A histidine sits midway along a helix of the target, a DUF2285 domain-containing protein from Alphaproteobacteria, offering a ring to rest against and nitrogens for hydrogen bonds. Our binder, a 125-residue nanobody, covers it.

Target: MTDYDRQHLKLYARLLDAEADDAPLADIVKILFGIDADAEPERAHKLHAGHLGRAHWMAENGYRNLIAG

Starting nanobody: QVQLQESGGGLVQAGGSLRLSCAASGRTDGTVAMGWFRQAPGKEREFVATIILRNGRTYYTDSVKGRFTISRDNAKNTVYLQMNSLKPDDTAVYYCAAMPLLLDADDEDGGDQYWGQGTQVTVSS

The two are predicted to dock like this:
């Protein structure tokens, strides 16, 4: 776990919650990253997929209780 | 380190169907998502669909919901885009993209994605 991860634990938790809630991608990236998915579609995908992938990795590699709260 | 090869593009009549394939090779371990983008002439590249590889969760742009389906074959490191009820507005070069795991997560832009060369889809009326 990196220092970046420690500073973004709530972001990871919110991404996992949004995934579980079936939220649309455009809403997720607007709320959590402040970007318009229509204006910046490549950046929206990178930010969402990259951070969600990191959140899943952390949840499956012993850090689940850090991102559950 | 990841190479992506698209296939399945072509010319099709409006209302028809096509299935695009994207085969990933090289260092594919750690890839967290694969997806499709498209670029029509004179327009910027836009998001079409993505699949999160760990759990199969899918996301679509609104204009393709209910018509396009993204899926994967884990055994072959391949993702597919089934495109039904095609419209002339779907005409574009379709690009496959792969997002690696962010191991060095100091980049708020999410790091670099890997891209294929693209496959042309042309829908005639």
């Amino acid at each position: 776990m990196t220092d970046y991860d420690r500073q973004h634990l709530k972001l990871y938790a919110r991404l996992l919650d949004a995934e579980a809630d079936d939220a649309p991608l455009a809403d997720i990236v607007k709320i959590l990253f402040g970007i318009d998915a229509d204006a910046e579609p490549e950046r929206a995908h990178k930010l969402h997929a990259g951070h969600l992938g990191r959140a899943h990795w952390m949840a499956e590699n012993g850090y689940r209780n850090l991102i559950a709260g | 380190q990841v190479q992506l090869q698209e296939s399945g593009g072509g010319l099709v009549q409006a209302g028809g169907s096509l299935r695009l394939s994207c085969a990933a090779s090289g260092r594919t371990d750690g890839t967290v998502a694969m997806g499709w983008f498209r670029q029509a002439p004179g327009k910027e590249r836009e998001f079409v669909a993505t699949i999160i590889l760990r759990n199969g969760r899918t996301y679509y742009t609104d204009s393709v919901k209910g018509r396009f389906t993204i899926s994967r074959d884990n055994a072959k490191n391949t993702v597919y885009l089934q495109m039904n009820s095609l419209k002339p507005d779907d005409t574009a070069v379709y690009y496959c993209a792969a997002m690696p795991l962010l191991l060095d997560a100091d980049d708020e832009d999410g790091g670099d994605q890997y891209w294929g060369q693209g496959t042309q889809v042309t829908v005639s009326s």

All structures and binding effects here are computational estimates that experiments would have to confirm. Numbering is sequential along each chain.

The histidine, target H45, meets the binder's framework, T50 and Q113. The CDR2 loop reaches target E19, D22 and E60, while CDR3 lies along target K46 and G50. Each candidate is compared with the baseline, the best design so far.

## Positions 105 and 107

What does A105W/D107E do in CDR3? Binder A105 rests against target Y4, which D107 only grazes.

Result: Predicted affinity increases, and this becomes the baseline. W105 lies against target G50 and H51, and its backbone hydrogen-bonds to T2. Binder D112 gains a salt bridge to target K46, while E107 stays peripheral. Glycine leaves a helix surface open, which probably suits a broad ring, though neither substitution is tested alone.

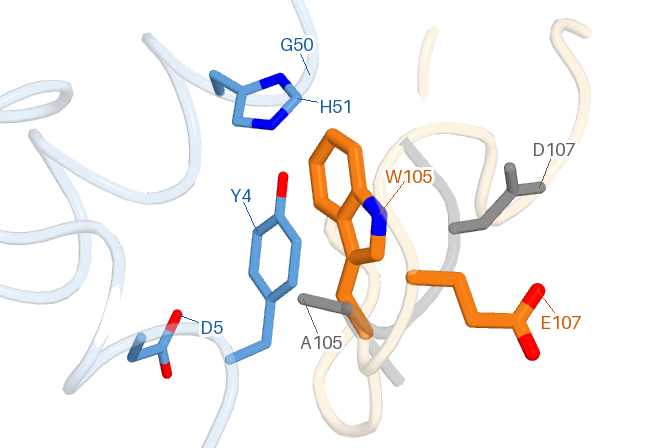
A105W/D107E near target Y4, G50 and H51, with old side chains gray, new ones orange and target residues blue. Throughout, dashed lines are the polar contacts of just the one model drawn; only those that persist from model to model count as bonds in the text.

## Positions 52 and 101

How does I52P/L101I fare? Binder I52 touches target L52, and L101 touches target R54 and W57.

Result: The candidate is a much poorer predicted binder. P52 makes no lasting contact, I101 only brushes target R54, and neighboring CDR2 contacts shift. Proline may distort that loop while removing a hydrophobic contact.

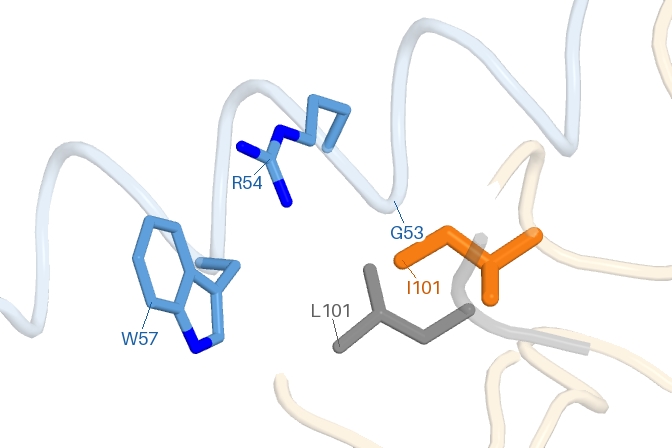
L101I beside target G53, R54 and W57.

## Positions 52 and 55

Is there room in CDR2 for I52H/N55Y? Binder I52 meets target L52, while N55 hydrogen-bonds to target E19 and H56.

Result: The pair is computed to be unfavorable. H52 touches target A49 and L52, and Y55 touches H56 and E60. The new contacts may not repay the loss of N55's hydrogen bonds and binder R45's salt bridge to target E42.

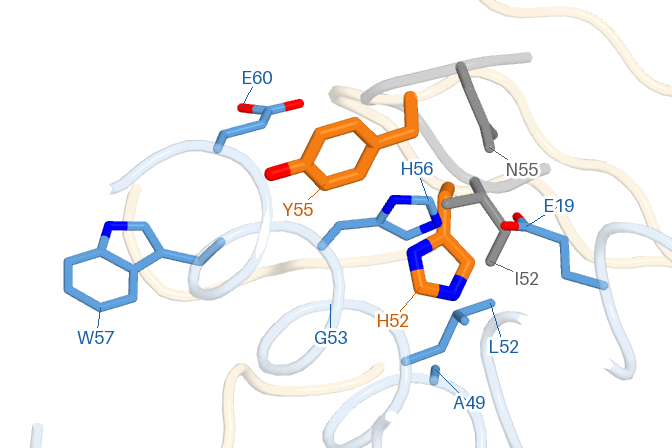
I52H/N55Y near target E19, L52, H56 and E60.

## Positions 59 and 105

What happens when Y59L/W105Y changes two aromatics? Binder Y59 leans on target L25 and H48, and W105 covers target G50 and H51.

Result: Predicted affinity decreases sharply. No reliable binding arrangement emerges, so new contacts cannot be described. Both side chains shrink, plausibly leaving too little surface against the target.

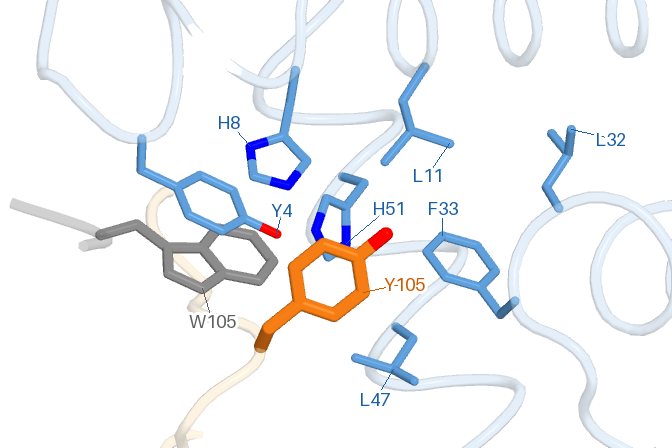
W105Y overlaid on the baseline's pose, near target Y4, L47 and H51.

## Positions 59 and 101

How about the polar pair Y59S/L101D? Binder Y59 contacts target L25 and H48, and L101 contacts target R54 and W57.

Result: This is predicted to destabilize the complex greatly, and the nanobody's placement becomes uncertain. Serine may be too small to replace the ring, but the two effects cannot be separated here.

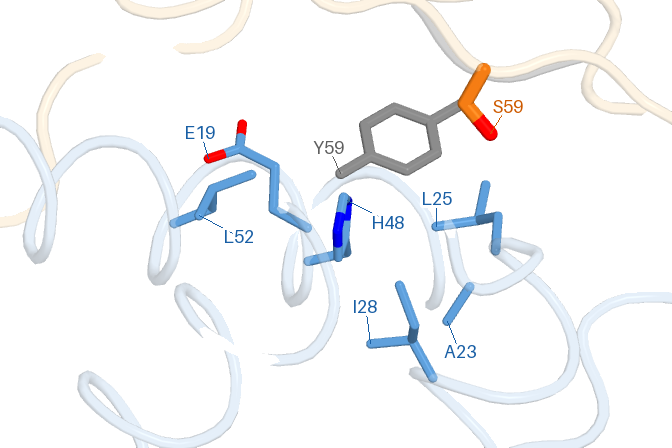
Y59S overlaid on the baseline's pose, near target L25 and H48.

## Positions 106 and 113

What follows from D106G/Q113D? Binder D106 skims target T2 and Y4. Q113 touches target K46 and hydrogen-bonds to H45 and the backbone of E42.

Result: The candidate is a far poorer predicted binder, with no dependable docking geometry. Aspartate is shorter than glutamine, cannot donate a side-chain hydrogen bond, and brings negative charge near target E42. Glycine may also loosen CDR3.

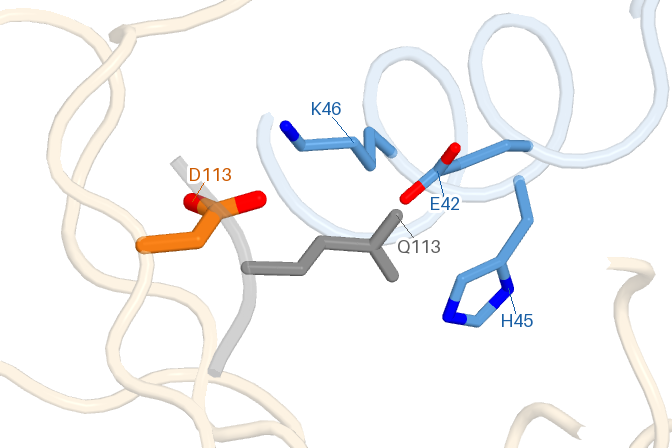
Q113D beside target E42, H45 and K46.

## Positions 32 and 108

Does V32P/E108M suit the site? Binder V32, in CDR1, sits against target G53, while E108 hardly reaches target Y4, L47 and H51.

Result: The change is computed to be strongly unfavorable. P32 still meets target G53, and M108 touches F33 and H51. However, binder T50's hydrogen bond to target H45 and D112's salt bridge to K46 disappear, suggesting a disturbed fit.

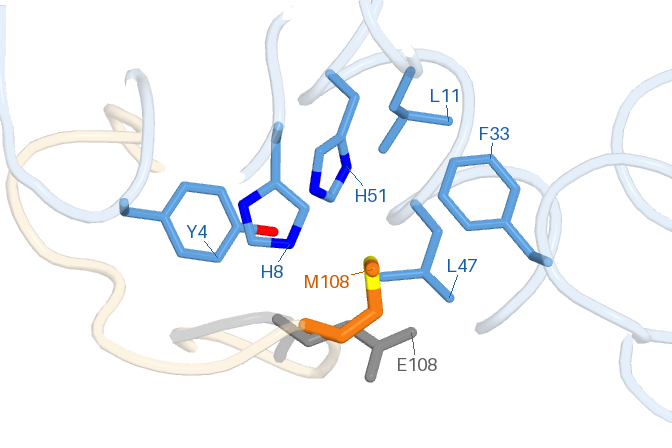
E108M near target F33, L47 and H51.

## Positions 57 and 111

What comes of R57K/G111Q? Binder R57 touches target E19 and forms a salt bridge with D22. The backbone of G111 hydrogen-bonds to target K46.

Result: This is a better predicted binder and becomes the baseline. K57 keeps the salt bridge and adds a hydrogen bond to target E19's backbone, while Q111 only grazes K46. Lysine may fit this acidic patch more neatly, though the pair shares the credit.

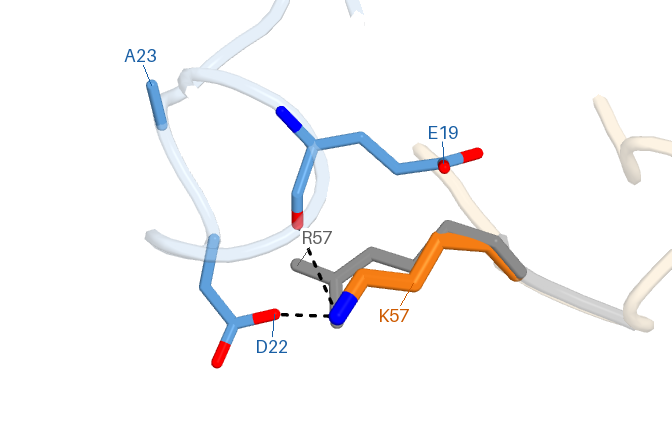
R57K beside target E19, D22 and A23.

## Positions 105 and 113

How does the complex respond to W105D/Q113L? Binder W105 contacts target Y4, G50 and H51, and Q113 hydrogen-bonds to target H45 and the E42 backbone.

Result: Predicted affinity decreases steeply. D105 finds no stable partner, and L113 touches target E42 and K46 without hydrogen bonding. Losing both a broad ring and a polar anchor is the likely cost.

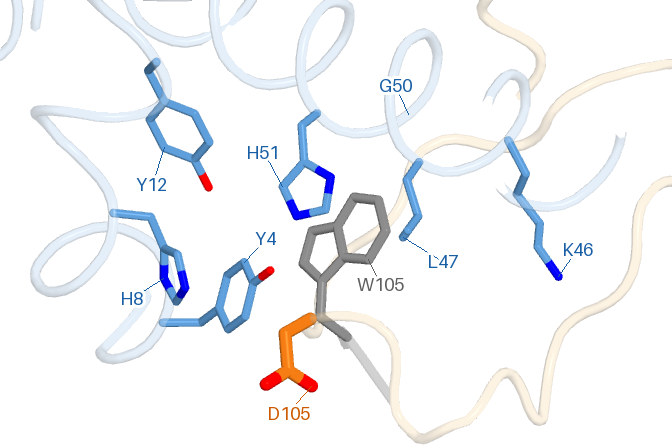
W105D near target Y4, G50 and H51.

## Positions 99 and 101

What does M99V/L101D do? Binder M99 lies against target K46, A49 and G50, and L101 against target R54 and W57.

Result: The pair is predicted to stabilize the complex and is carried forward. V99 retains target K46 and A49, while D101 only brushes target R54. Binder V32 gains target A49, and L102 gains Y4 and G50, although W105 loses Y4 and H51. A shorter residue at 99 may let its neighbors settle closer. L101D's presence here also points to Y59S as the likelier problem in that earlier candidate.

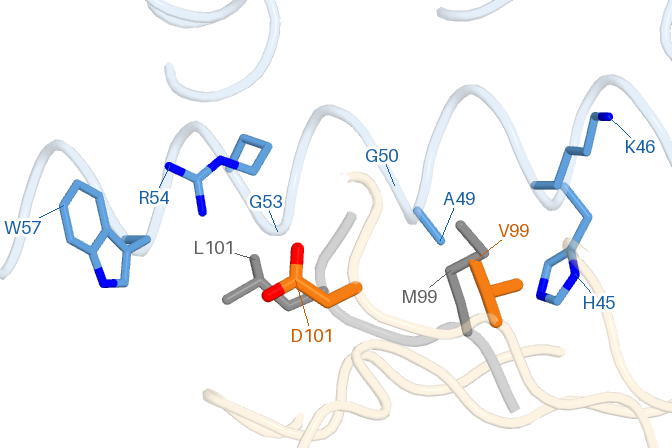
M99V/L101D near target K46, A49, G50 and R54.

## Positions 32 and 97

Can V32F/A97G trade bulk between two sites? Binder V32 now touches target A49 and G53, while A97 just reaches target H45.

Result: Predicted affinity decreases greatly, and no trustworthy complex is modelled. Phenylalanine may be too large so close to the helix, and glycine could weaken the strand leading into CDR3.

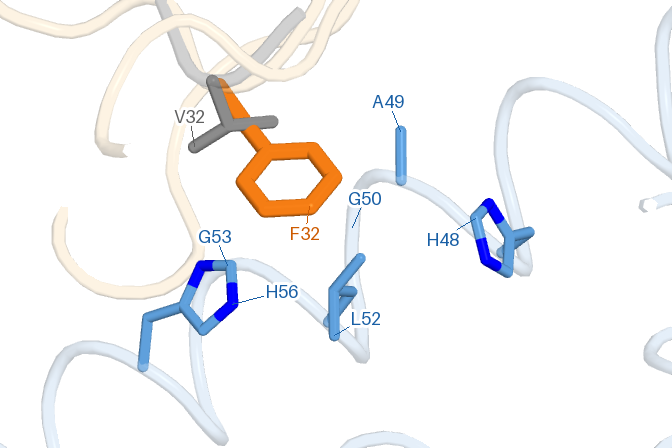
V32F overlaid on the baseline's pose, near target A49 and G53.

## Positions 33 and 59

What is the effect of A33Q/Y59P? Binder A33 lightly touches target H45 and A49, and Y59 rests on target L25 and H48.

Result: The candidate is a much poorer predicted binder. Q33 meets target A49, but P59 has no persistent contact. Leucine, serine and proline at 59 all accompany large predicted losses, suggesting that the ring matters.

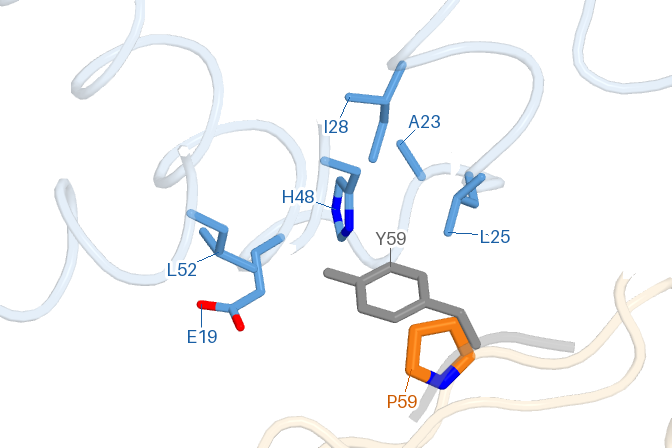
Y59P near target L25, I28 and H48.

## Positions 32 and 50

How do the larger side chains of V32L/T50H fit? Binder V32 contacts target A49 and G53, and T50 touches and hydrogen-bonds to target H45.

Result: They are computed to be highly unfavorable. L32 meets target G50 and G53, while H50 hydrogen-bonds to H45 and H48 and touches L25 and A49. Binder K57 loses its bond to target E19's backbone, so the added bulk may displace other contacts.

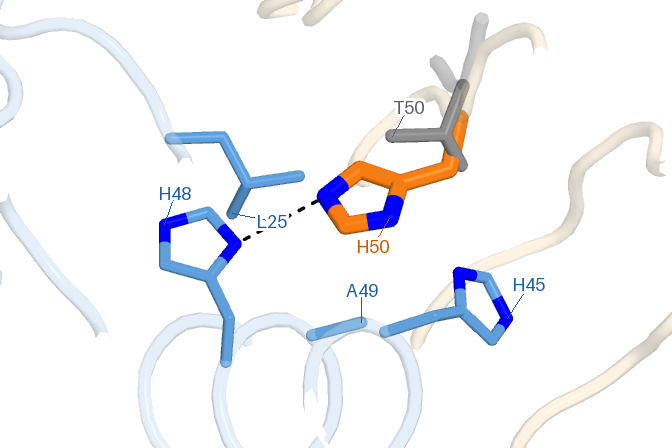
T50H among target L25, H45, H48 and A49.

## Positions 99 and 102

What if V99T/L102H makes CDR3 more polar? Binder V99 touches target K46 and A49, and L102 nestles among target Y4, G50, H51 and R54.

Result: The pair is predicted to destabilize the complex severely. T99 hydrogen-bonds to target H45 and H102 to Y12, but they let go of K46 and G50, respectively. Burying polar groups means shedding water, a cost these bonds may not cover.

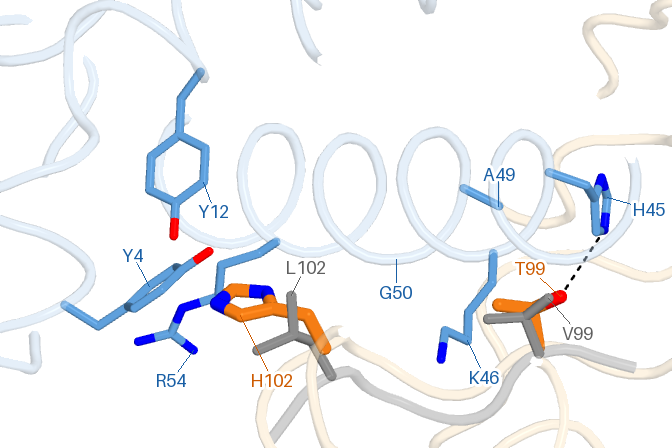
V99T/L102H near target Y12, H45, A49 and G50.

## Positions 102 and 105

Where does L102V/W105S lead? Binder L102 contacts target Y4, G50, H51 and R54, while W105 now lies on target K46, L47 and G50.

Result: Predicted affinity decreases. V102 keeps leucine's partners and adds a backbone-to-backbone hydrogen bond with target G50, but S105 makes no consistent contact. The missing tryptophan is the likelier cause.

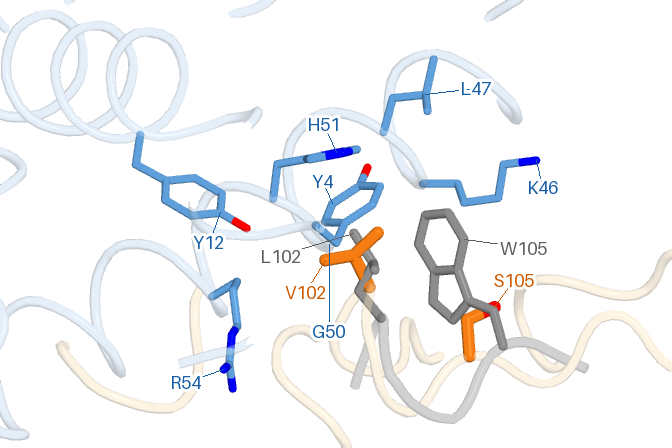
L102V/W105S near target Y4, L47, G50 and H51.

## Positions 32 and 97 again

How does V32I/A97W compare? Binder V32 sits against target A49 and G53, and A97 scarcely meets target H45.

Result: This is a poorer predicted binder. I32 shifts from target G53 to G50, and W97 contacts H45 and K46. Binder T50 loses target H45 and F47 loses L25, perhaps because the new ring crowds the histidine.

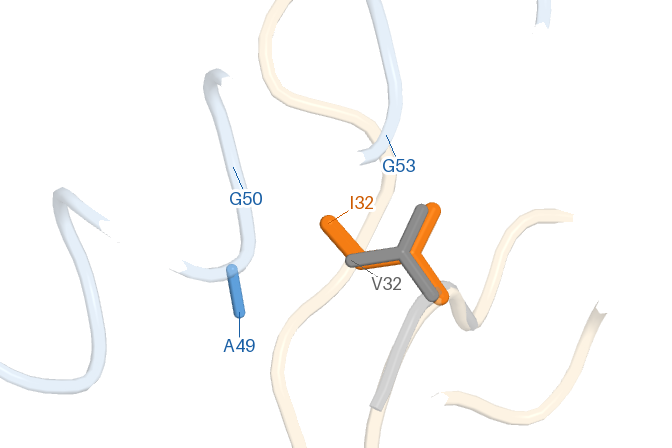
V32I beside target A49, G50 and G53.

## Positions 52 and 55 again

What about I52L/N55Q? Binder I52 touches target L52, and N55 hydrogen-bonds to target E19.

Result: Predicted affinity is essentially unchanged, and the baseline stays. Binder L52 still meets target L52, while Q55 touches H56 and hydrogen-bonds to E60. One polar contact apparently replaces another.

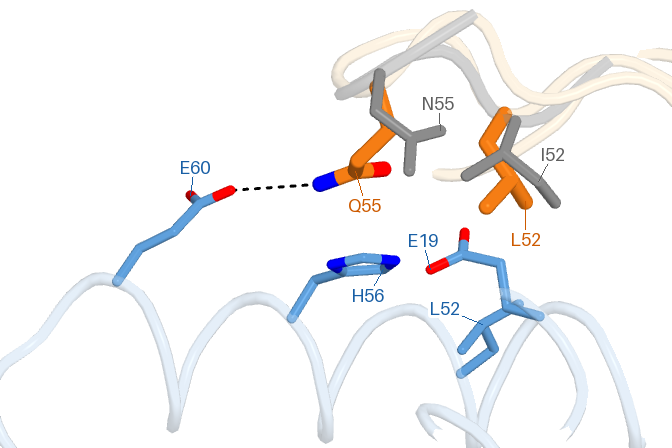
I52L/N55Q near target E19, L52, H56 and E60.

## What this target wants

The best design carries R57K/M99V/L101D/A105W/D107E/G111Q. It is a far better predicted binder than the starting nanobody, with a confidently modelled interface.

Final nanobody: QVQLQESGGGLVQAGGSLRLSCAASGRTDGTVAMGWFRQAPGKEREFVATIILRNGKTYYTDSVKGRFTISRDNAKNTVYLQMNSLKPDDTAVYYCAAVPDLLDWDEEDGQDQYWGQGTQVTVSS

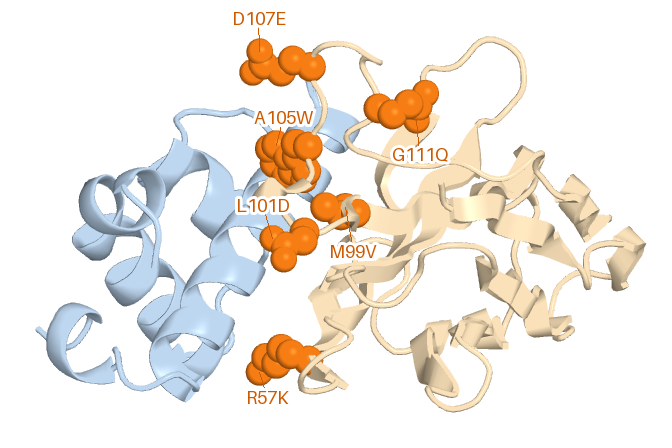
The final complex, with the target pale blue, the binder pale orange and substituted side chains as orange spheres.

Because substitutions come in pairs, preferences at single positions are inferences. Around target H45, the predictions favor compact T50 and the amide of Q113 as hydrogen-bond partners, flanked by the binder's aromatic F37 and F47. Along target K46 to G53, they favor small hydrophobic V32 and V99, aliphatic L102 and a broad ring at W105. Binder Y59 supplies another ring against target L25 and H48, and either isoleucine or leucine appears to suit binder position 52.

At the edges, the favored design matches charges: binder R45 with target E42, binder R54 with E60, K57 with D22, and D112 with K46.

The predictions argue against prolines at the tested contact positions, extra bulk at binder 32 and 50, polar replacements at 99 and 102 together, and shrinking Y59 or W105. New contacts alone are a poor guide, since they often come at the expense of existing ones.